# Reading an Ester Cyclase Surface Through Edits to a Minibinder

The surface covered here is a mixed one: greasy and aromatic patches broken up by arginines, polar side chains and exposed backbone. It belongs to an ester cyclase from Actinomycetes, and the binder is a 90-residue minibinder. All structures and binding effects described below are computed predictions; none has been measured in a laboratory.

Target sequence: MTDDHAVEQANAEITRRWFTGGWTTDPDMADDVFSPQFRTNGLLVGVRGPLETVRRRLAAFPDLETEIEDLISAADKVVVRVRWTGTQTGDYSGVPAGGKRVEVRVMSIWRFAEGKVVDNWTIQDQFSLLQQTGYLSQDLTTAQGRRYAAAD

Starting binder sequence: GIKLKEFLKDPDKIRAFLKKHGFSDDDIDAVVDVVKKNGMDPSVFPQYSRSTLEALYKFSLDLIREVDDRSDFATVAGIVNDLHNMLDSV

Co-folded model of the target and the binder:
């Protein structure tokens, strides 16, 4: 029987390796990290989901860097706060490359089973990304050439 | 500009919008089907294919720039975030 603290530490280590290695230099480690039954926000994506997600992000932001701002491992879950940065030199998520540098925060809750990630509940501040890339203005009331009505 | 509630209830306007923005006929059919059945309710999104969710995401990304008022903008912004977070697998 594995010590509960040892499992929590192992899960934390897997999480650190993904966000510092998988996201940058070694996305193929997805096979070692994620279950074939992996779901993200309820959507079954398997190992291919994270692999393709990271490959798309690296293609758009080749200078991608990450920082784990906080990590909590308890029971079968890891909660992580991550900041990533990059310069958008490729098209990304429907937004044409404009050469803008972005700084984006992500919070995720991972559930582990048998040393692999089986669930991820994640929120990226995609709206802030759209503002930083120039797709949306940083002033939501004016920068699309439109003046929105005052709140009710 | 677009008034969101009325726009989402009009399949012909949705099809015209999607055609104008270069969506394939298959993606147009998929988006219209979802919106007719559910509106843009995120609770049903997990039941749809990745291809359909990608079309919905692109639809919401085009739509956010054309909605009329602040409440509609906030609604579509939430949908953009929800769809991105489902599609971006970590």
């Amino acid at each position: 029987m594995t010590d509960d603290h040892a499992v929590e530490q192992a899960n934390a280590e897997i999480t650190r390796r993904w966000f510092t290695g998988g996201w940058t230099t070694d996305p193929d480690m997805a096979d070692d990290v994620f279950s074939p039954q992996f779901r993200t926000n309820g959507l079954l994506v398997g190992v291919r989901g994270p692999l393709e997600t990271v490959r798309r992000r690296l293609a758009a932001f080749p200078d991608l860097e990450t920082e784990i701002e906080d990590l909590i491992s308890a029971a079968d879950k890891v909660v992580v706060r991550v900041r990533w940065t990059g310069t958008q030199t490729g098209d990304y998520s429907g937004v044409p490359a404009g050469g803008k540098r972005v700084e984006v925060r992500v919070m995720s809750i991972w559930r582990f089973a048998e040393g692999k990630v089986v669930d991820n509940w994640t929120i990226q501040d995609q709206f802030s990304l759209l503002q930083q890339t120039g797709y949306l203005s940083q002033d939501l009331t004016t920068a699309q050439g439109r003046r929105y009505a005052a709140a009710d | 500009g677009i008034k969101l509630k009325e726009f989402l209830k009009d399949p012909d306007k949705i099809r015209a919008f999607l055609k104008k923005h270069g969506f394939s006929d298959d993606d147009i059919d998929a988006v219209v089907d979802v919106v007719k059945k559910n509106g843009m309710d995120p609770s049903v999104f997990p039941q749809y294919s990745r291809s359909t969710l990608e079309a919905l995401y692109k639809f919401s990304l085009d739509l956010i720039r054309e909605v009329d008022d602040r409440s509609d903008f906030a609604t579509v912004a939430g949908i953009v975030n929800d769809l991105h977070n489902m599609l971006d697998s970590v």

Three regions of the binder meet the target. Helix 5 runs past Leu43, Ser93, Leu130 and Tyr135 of the target. Helix 6 lies along Ile123, Gln124, Gln126 and Phe127. The C-terminal tail reaches a pocket lined by Trp18, Phe34, Pro50 and Trp110. Each variant below is compared with the reference, meaning the best design so far, which at the outset is the starting binder.

## R50N + R65Q

What happens when two arginines on helix 5 become neutral amides? In the reference, binder Arg50 sits close to target Arg56, a like-charge pairing, while binder Arg65 packs against target Tyr135.

The pair is predicted to be damaging, so the reference stays as it is. Asn50 escapes the charge clash but makes only slight contact with Leu43, and neighbouring Leu53 of the binder loses its packing there. Gln65 still covers Tyr135 and adds a side-chain hydrogen bond to its backbone. Asparagine is short and uncharged, so it may simply offer too little at position 50, though the two edits are not separated.

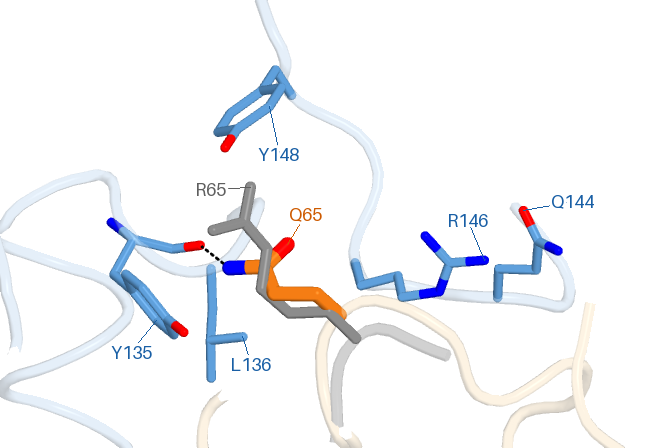
Close-up of R65Q, with the old side chain in gray, the new one in orange and target residues Tyr135, Leu136, Gln144, Arg146 and Tyr148 in blue. Each close-up shows one of several predicted models, with close polar atoms joined by dashes; the description keeps to bonds found in a majority of the models.

## L61M + H84F

Can one greasy residue replace another on helix 5 while an aromatic ring replaces histidine on helix 6? Binder Leu61 packs on Gly94, Leu130 and Tyr135. Binder His84 packs on Gln124 and Gln126 and hydrogen-bonds to both.

This variant is predicted to boost binding, and both edits enter the reference. Met61 keeps every contact leucine had. Phe84 gives up the hydrogen bonds but now packs on Tyr92 and Ser93 as well as the two glutamines. The broader nonpolar contact beside Tyr92 is a likely reason, although the edits were made together.

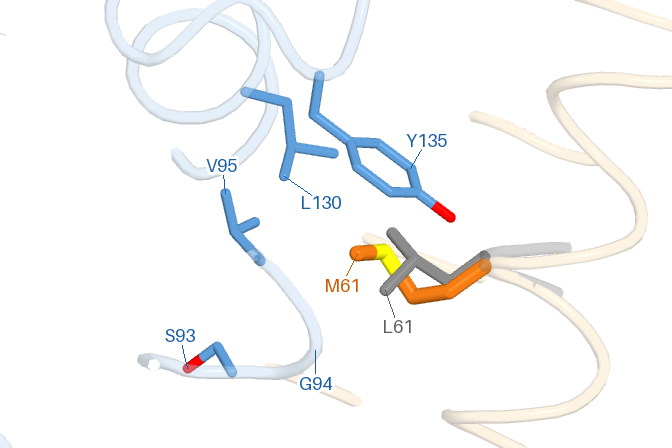
Close-up of L61M, with target residues Ser93, Gly94, Val95, Leu130 and Tyr135.

## D62P + D69Y

Are two aspartates worth keeping if they do little at the interface? Binder Asp62, on helix 5, only grazes Tyr135, and Asp69, at helix 6, has no lasting contact with the target.

Replacing them is predicted to be advantageous, and both edits are carried forward. Pro62 grazes Tyr135 just as aspartate did. Tyr69 now packs on Ala149, and nearby Arg65 of the binder gains contact with Ala143. An aromatic side chain can cover a small nonpolar residue in a way aspartate cannot, which may account for some of the gain; what Pro62 adds is unclear.

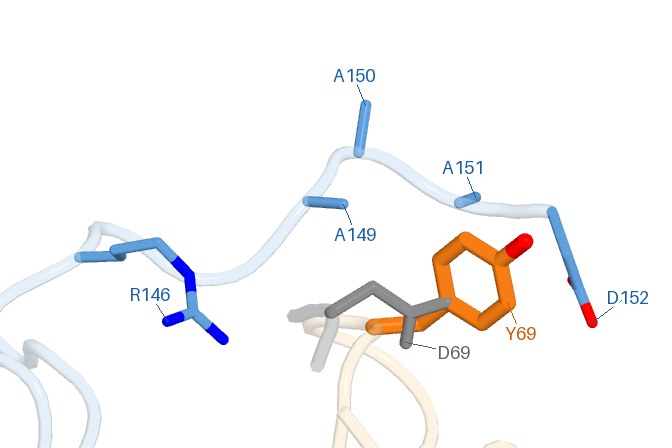
Close-up of D69Y, with target residues Arg146, Ala149, Ala150, Ala151 and Asp152.

## R50E + R70E

What if two binder arginines reverse their charge? Arg50 still sits near target Arg56. Arg70, on helix 6, packs on Tyr148, and its side chain hydrogen-bonds to the backbone there; its own backbone also bonds with that of Ala149.

The double reversal is predicted to be tolerated, with no clear change, so the reference is kept. Glu50 packs on Leu43 and forms a salt bridge with Arg48, though it also lies near the like-charged Glu52. Glu70 pairs with Arg146 but loses arginine's contacts with Tyr148 and Ala149. New charge pairs may be offsetting lost contacts.

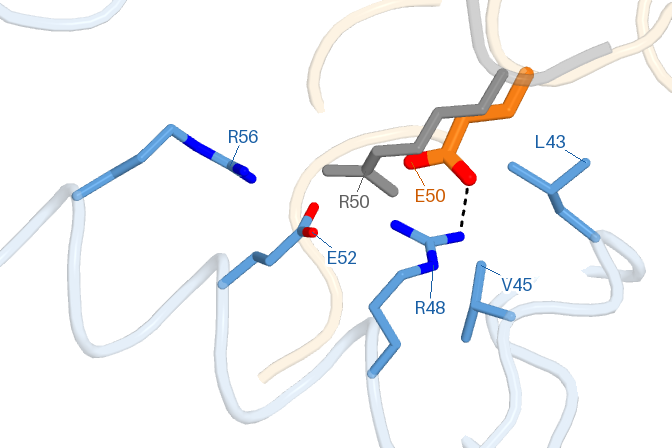
Close-up of R50E, with target residues Leu43, Val45, Arg48, Glu52 and Arg56.

## D68W + D88Y

Could large aromatic residues stand in for two loop aspartates? Asp68 of the binder shares a backbone hydrogen bond with Ala149. Asp88, near the C-terminus, packs on Thr53, hydrogen-bonds to Thr53 and Tyr92, and forms a salt bridge with Arg56.

The change is predicted to be harmless but no improvement, and neither edit is kept. Trp68 retains the backbone bond and packs on Ala149. Tyr88 loses the salt bridge yet packs on Arg56, and its backbone bonds to Thr53. Tyrosine's bulk over the arginine may partly make up for the missing charge.

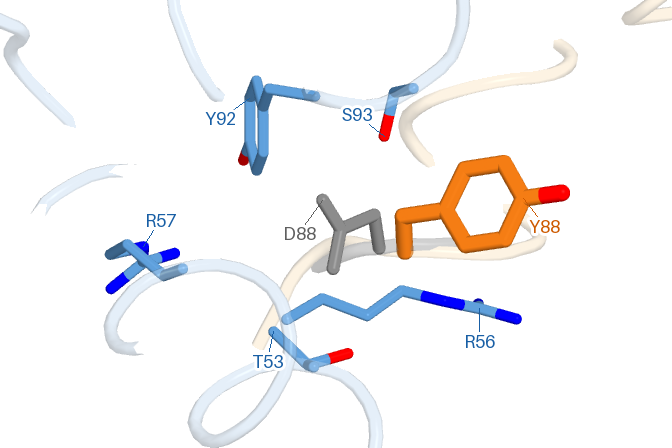
Close-up of D88Y, with target residues Thr53, Arg56, Arg57, Tyr92 and Ser93.

## M86I + D88S

Now suppose the same aspartate becomes a small serine while Met86, on helix 6, becomes isoleucine. Met86 packs on Leu43; Asp88 has the bonds to Thr53, Tyr92 and Arg56 just described.

Together these edits are predicted to diminish binding, and the reference does not change. Ile86 has only weak contact with Thr40, Asn41 and Leu43. Ser88 keeps none of aspartate's contacts, gaining just a backbone hydrogen bond to Thr40. Serine has neither aspartate's charge nor tyrosine's bulk to offer Arg56, a plausible part of the loss, but the isoleucine may share the blame.

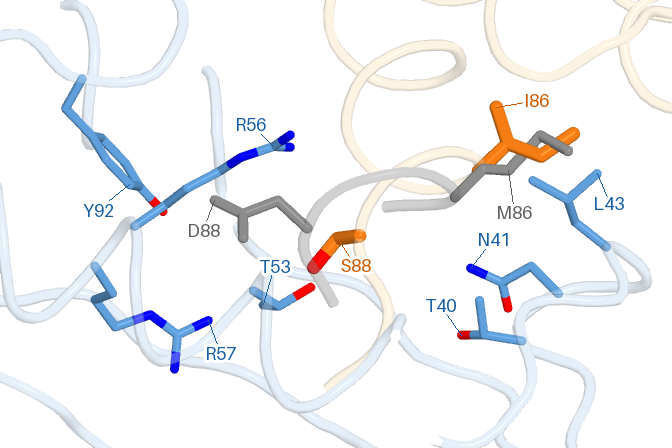
Close-up of M86I and D88S, with target residues Thr40, Asn41, Leu43, Thr53, Arg56, Arg57 and Tyr92.

## R65K + V90A

How much do arginine's particular shape and valine's extra bulk matter? Arg65 packs on Tyr135, Leu136 and Ala143 and shares a backbone hydrogen bond with Ala143. Val90, the binder's final residue, packs on Trp18, Pro50, Thr53 and Trp110, with a backbone bond to Arg57.

Trimming both is predicted to be tolerated, and the reference keeps its arginine and valine. Lys65 still packs on Tyr135, hydrogen-bonds to its backbone and preserves the link to Ala143. Ala90 holds Trp18, Pro50 and Thr53 but loses Trp110 and the bond to Arg57. Both replacements preserve the basic character, charge at 65 and nonpolarity at 90, which may be why little changes.

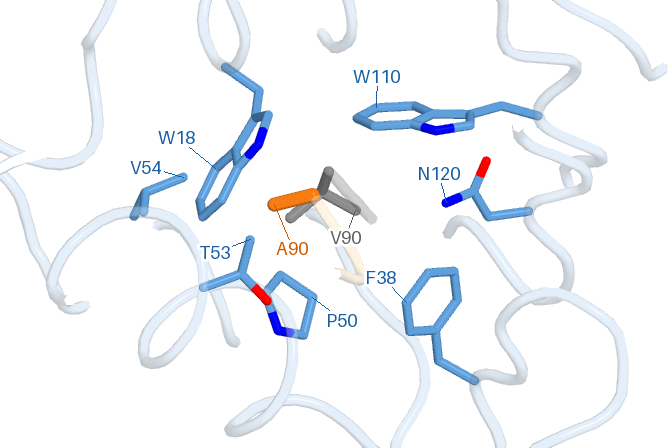
Close-up of V90A, with target residues Trp18, Phe38, Pro50, Thr53, Val54, Trp110 and Asn120.

## P62E + F84M + V90P

What do a charge at 62, a flexible chain at 84 and a proline at the tail do together? Pro62 only brushes Tyr135. Phe84 packs on Tyr92, Ser93, Gln124 and Gln126, and Val90 fills the tail pocket as before.

The combination is predicted to be severely damaging, and none of it is kept. Glu62 touches no more than proline did. Met84 holds only Ser93 and Gln126, while Pro90 packs on Trp110 and Asn120, leaving Trp18, Pro50 and Thr53. The lost nonpolar contact at 84 and 90 is a reasonable suspect, but the shares cannot be divided.

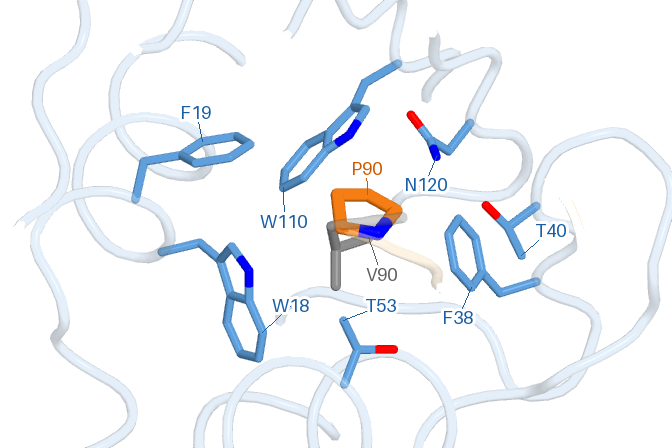
Close-up of V90P, with target residues Trp18, Phe19, Phe38, Thr40, Thr53, Trp110 and Asn120.

## P46K + R65E + V90T

Does the interface accept a lysine at 46, a reversed charge at 65 and a polar residue at the tail? Pro46, on helix 4, packs on Gly42. Arg65 and Val90 have the contacts already described.

The answer is a large predicted loss: the trio is strongly harmful, and the reference stands. Lys46 barely reaches Asn41. Glu65 packs on and hydrogen-bonds to Tyr135 but loses Leu136 and Ala143. Thr90 keeps Trp18 and Pro50, with a backbone bond to Ser108 in place of Arg57. Polarity in a largely nonpolar tail pocket may contribute, alongside the other two edits.

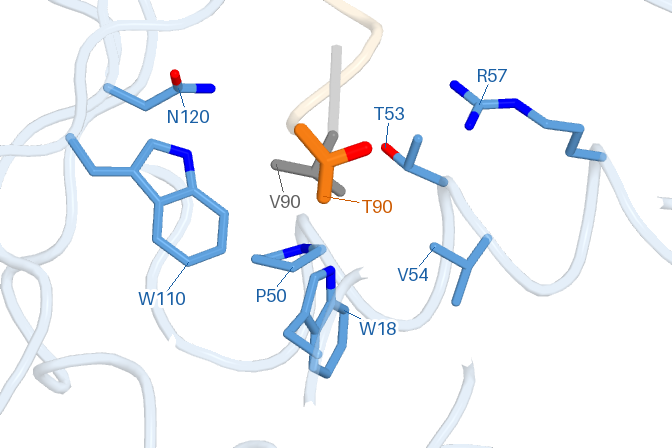
Close-up of V90T, with target residues Trp18, Pro50, Thr53, Val54, Arg57, Trp110 and Asn120.

## R65M + N85T

Can position 65 do without charge, and can threonine replace an asparagine on helix 6? Arg65 keeps its contacts around Tyr135. Asn85 packs on Ile123 and Gln124, its side chain hydrogen-bonds to the backbone of Gln124, and its own backbone bonds to Asn41.

This pair is predicted to diminish binding greatly, and neither edit is adopted. Met65 retains only Tyr135. Thr85 packs on Ile123 but loses both hydrogen bonds and the contact with Gln124. Losing those polar links is the likeliest visible cause, though methionine's effect is not isolated.

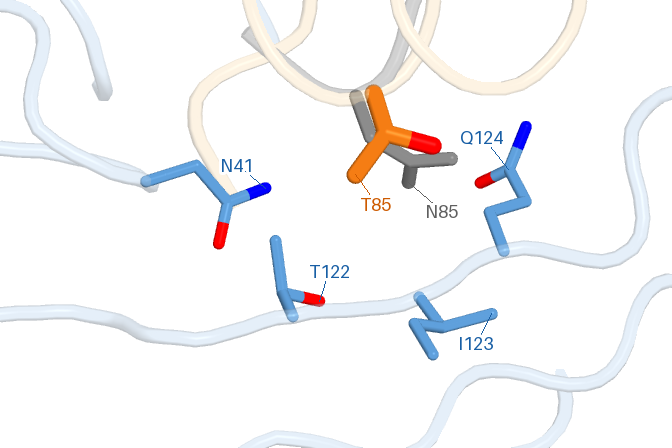
Close-up of N85T, with target residues Asn41, Thr122, Ile123 and Gln124.

## L53M + D68W

Is methionine a fair substitute for leucine on helix 5 when tryptophan also replaces Asp68? Leu53 packs on Leu43, and Asp68 shares its backbone bond with Ala149.

The variant is predicted to be badly damaging, and the reference is unchanged. Met53 still packs on Leu43. Trp68 now packs on Leu136, Ser137 and Leu140, but its bond to Ala149 is gone, as are the contacts of binder Arg65 with Ala143. These contacts do not fully explain so large a drop, especially since tryptophan at 68 is tolerated alongside D88Y.

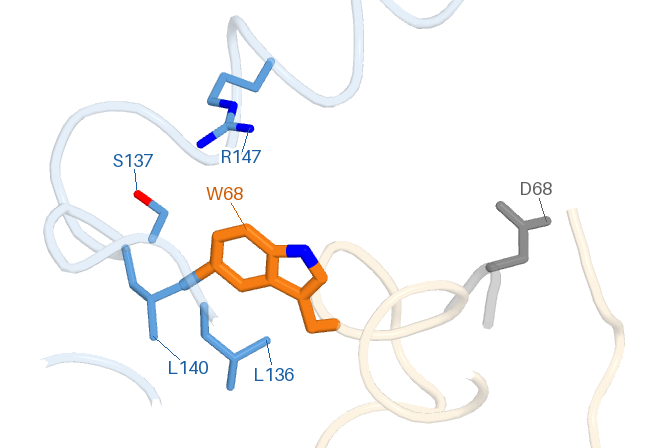
Close-up of D68W, with the old binder laid onto the new pose and target residues Leu136, Ser137, Leu140 and Arg147.

## V80R + V90T

What if threonine returns to the tail, this time with an arginine on helix 6? Val80 makes only faint contact with Gln126 and Leu130, and Val90 fills the tail pocket.

Binding is again predicted to fall sharply, and both edits are dropped. Arg80 makes the same faint contact as valine. Thr90 hydrogen-bonds to Trp18 and packs on Phe34, Pro50 and Trp110, but loses Thr53 and the backbone bond to Arg57. Elsewhere, binder Met61 loses Leu130 and Asp88 loses its salt bridge with Arg56. Threonine's polarity may again suit the pocket poorly, although Arg80 could also be at fault.

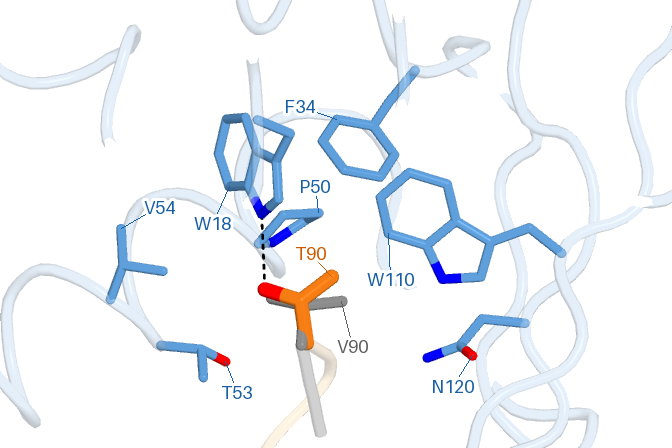
Close-up of V90T, with target residues Trp18, Phe34, Pro50, Thr53, Val54, Trp110 and Asn120.

## P42K + R50E + N81Q

Does glutamate at 50 fare differently beside a lysine at 42 and a longer amide at 81? Pro42, on helix 4, has no lasting target contact. Arg50 faces like-charged Arg56, and Asn81, on helix 6, only skims Gln124 and Gln126.

The trio is predicted to be helpful, and all three edits join the reference. Lys42 still touches nothing steadily. Glu50 packs on Leu43 and pairs with Arg48. Gln81 packs on Gln126, and its side chain hydrogen-bonds to the backbone of Gln124, Gln126 and Phe127. Opposite charge at 50 and a longer amide at 81 both look favorable, but their contributions are not separated.

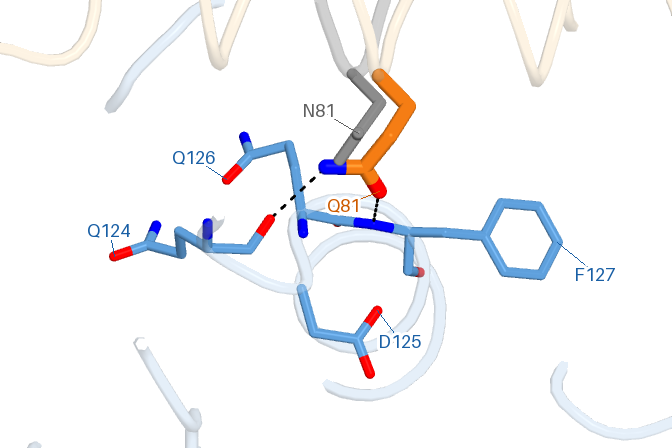
Close-up of N81Q, with target residues Gln124, Asp125, Gln126 and Phe127.

## E50Y + F73T

Can an aromatic residue do glutamate's work at 50 while a small polar one replaces a phenylalanine? Glu50 now packs on Leu43 and pairs with Arg48. Phe73, on helix 6, packs on Phe127, Leu136 and Leu140.

The swap is predicted to be harmful, so Glu50 and Phe73 remain. Tyr50 packs on Leu43 and Val45 and hydrogen-bonds to Arg56, but the salt bridge is lost. Thr73 only lightly touches Leu136 and Leu140 and loses Phe127. A small polar side chain is a poor cover for this greasy patch, which may explain much of the decline.

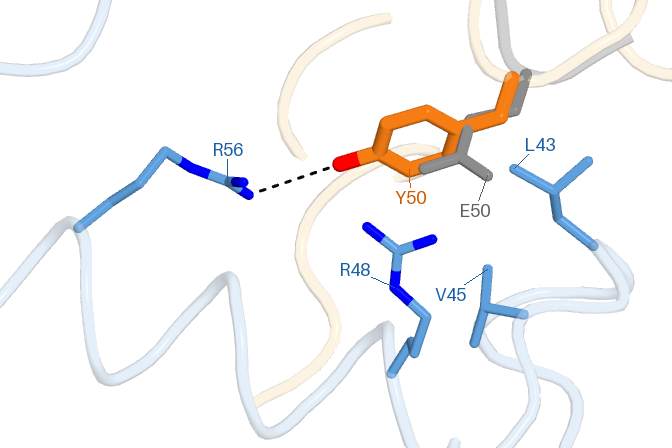
Close-up of E50Y, with target residues Leu43, Val45, Arg48 and Arg56.

## Y69H + F73A + V90I

What if two aromatic residues shrink while the tail gains bulk? Tyr69 packs on Arg146 and Ala149 and hydrogen-bonds to the backbone of Leu140. Phe73 covers its greasy patch. Val90 now packs on Trp110, Asn120 and Thr122, with backbone bonds to Trp18 and Trp23.

The result is predicted to be heavily damaging, and the reference is retained. The binder shifts its pose, and neither His69 nor Ala73 holds a steady contact. Ile90 packs widely, on Trp18, Phe19, Phe34, Pro50, Thr53 and Trp110, yet this does not rescue the variant. Lost aromatic cover on helix 6 is the likeliest reason.

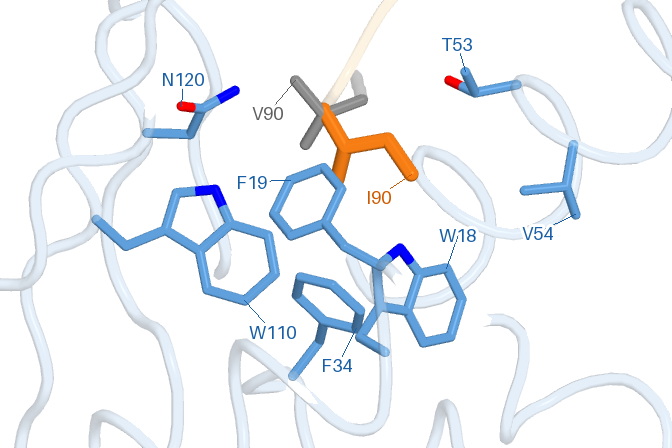
Close-up of V90I, with target residues Trp18, Phe19, Phe34, Thr53, Val54, Trp110 and Asn120.

## The Best Design

The best design carries P42K, R50E, L61M, D62P, D69Y, N81Q and H84F, and is predicted to bind far better than the starting binder.

Final binder sequence: GIKLKEFLKDPDKIRAFLKKHGFSDDDIDAVVDVVKKNGMDKSVFPQYSESTLEALYKFSMPLIREVDYRSDFATVAGIVQDLFNMLDSV

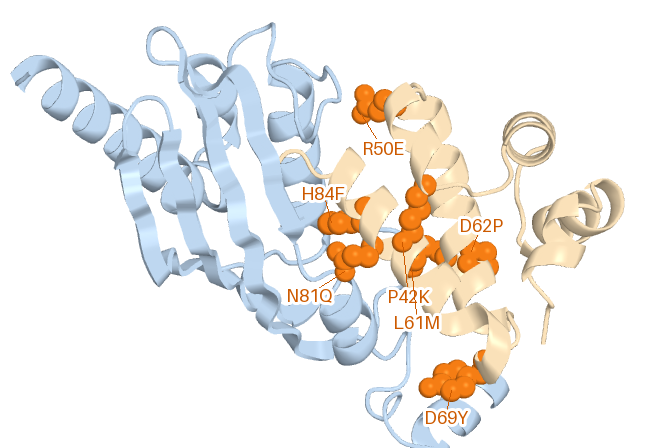
The whole final complex, with the target in pale blue, the binder in pale orange and the side chains that differ from the start shown as orange spheres.

## What This Target Wants From a Binder

The predictions favor nonpolar cover along helices 5 and 6. Leu53 meets Leu43, Met61 meets Leu130 and Tyr135, and Phe73 meets Phe127, Leu136 and Leu140. Small replacements for Phe73 appear only in losing variants. Aromatic residues also look favorable at 69 and 84, where tyrosine and phenylalanine arrive in winning combinations.

Polar residues belong where they have a clear partner. Glutamate at 50 suits Arg48, and is tolerated or helpful in both settings tried. Asn85 and Gln81 reach exposed backbone around Gln124, and Tyr57, never varied, hydrogen-bonds to Ser93 and Gln126. At 65, a positive side chain over Tyr135 looks safest: lysine is tolerated, while glutamine, glutamate and methionine all appear in losing sets. At 88, aspartate pairs with a target arginine; tyrosine is tolerated there, but serine comes with a loss.

The tail asks for a modest nonpolar residue. Valine serves and alanine is tolerated, whereas threonine, proline and isoleucine occur only in strongly damaging combinations. None was tested alone, so this is a caution rather than a rule. Above all, the predictions advise against stripping the greasy cover from helix 6, giving up hydrogen bonds to the target's backbone, or placing positive charge beside Arg56 without a compensating contact.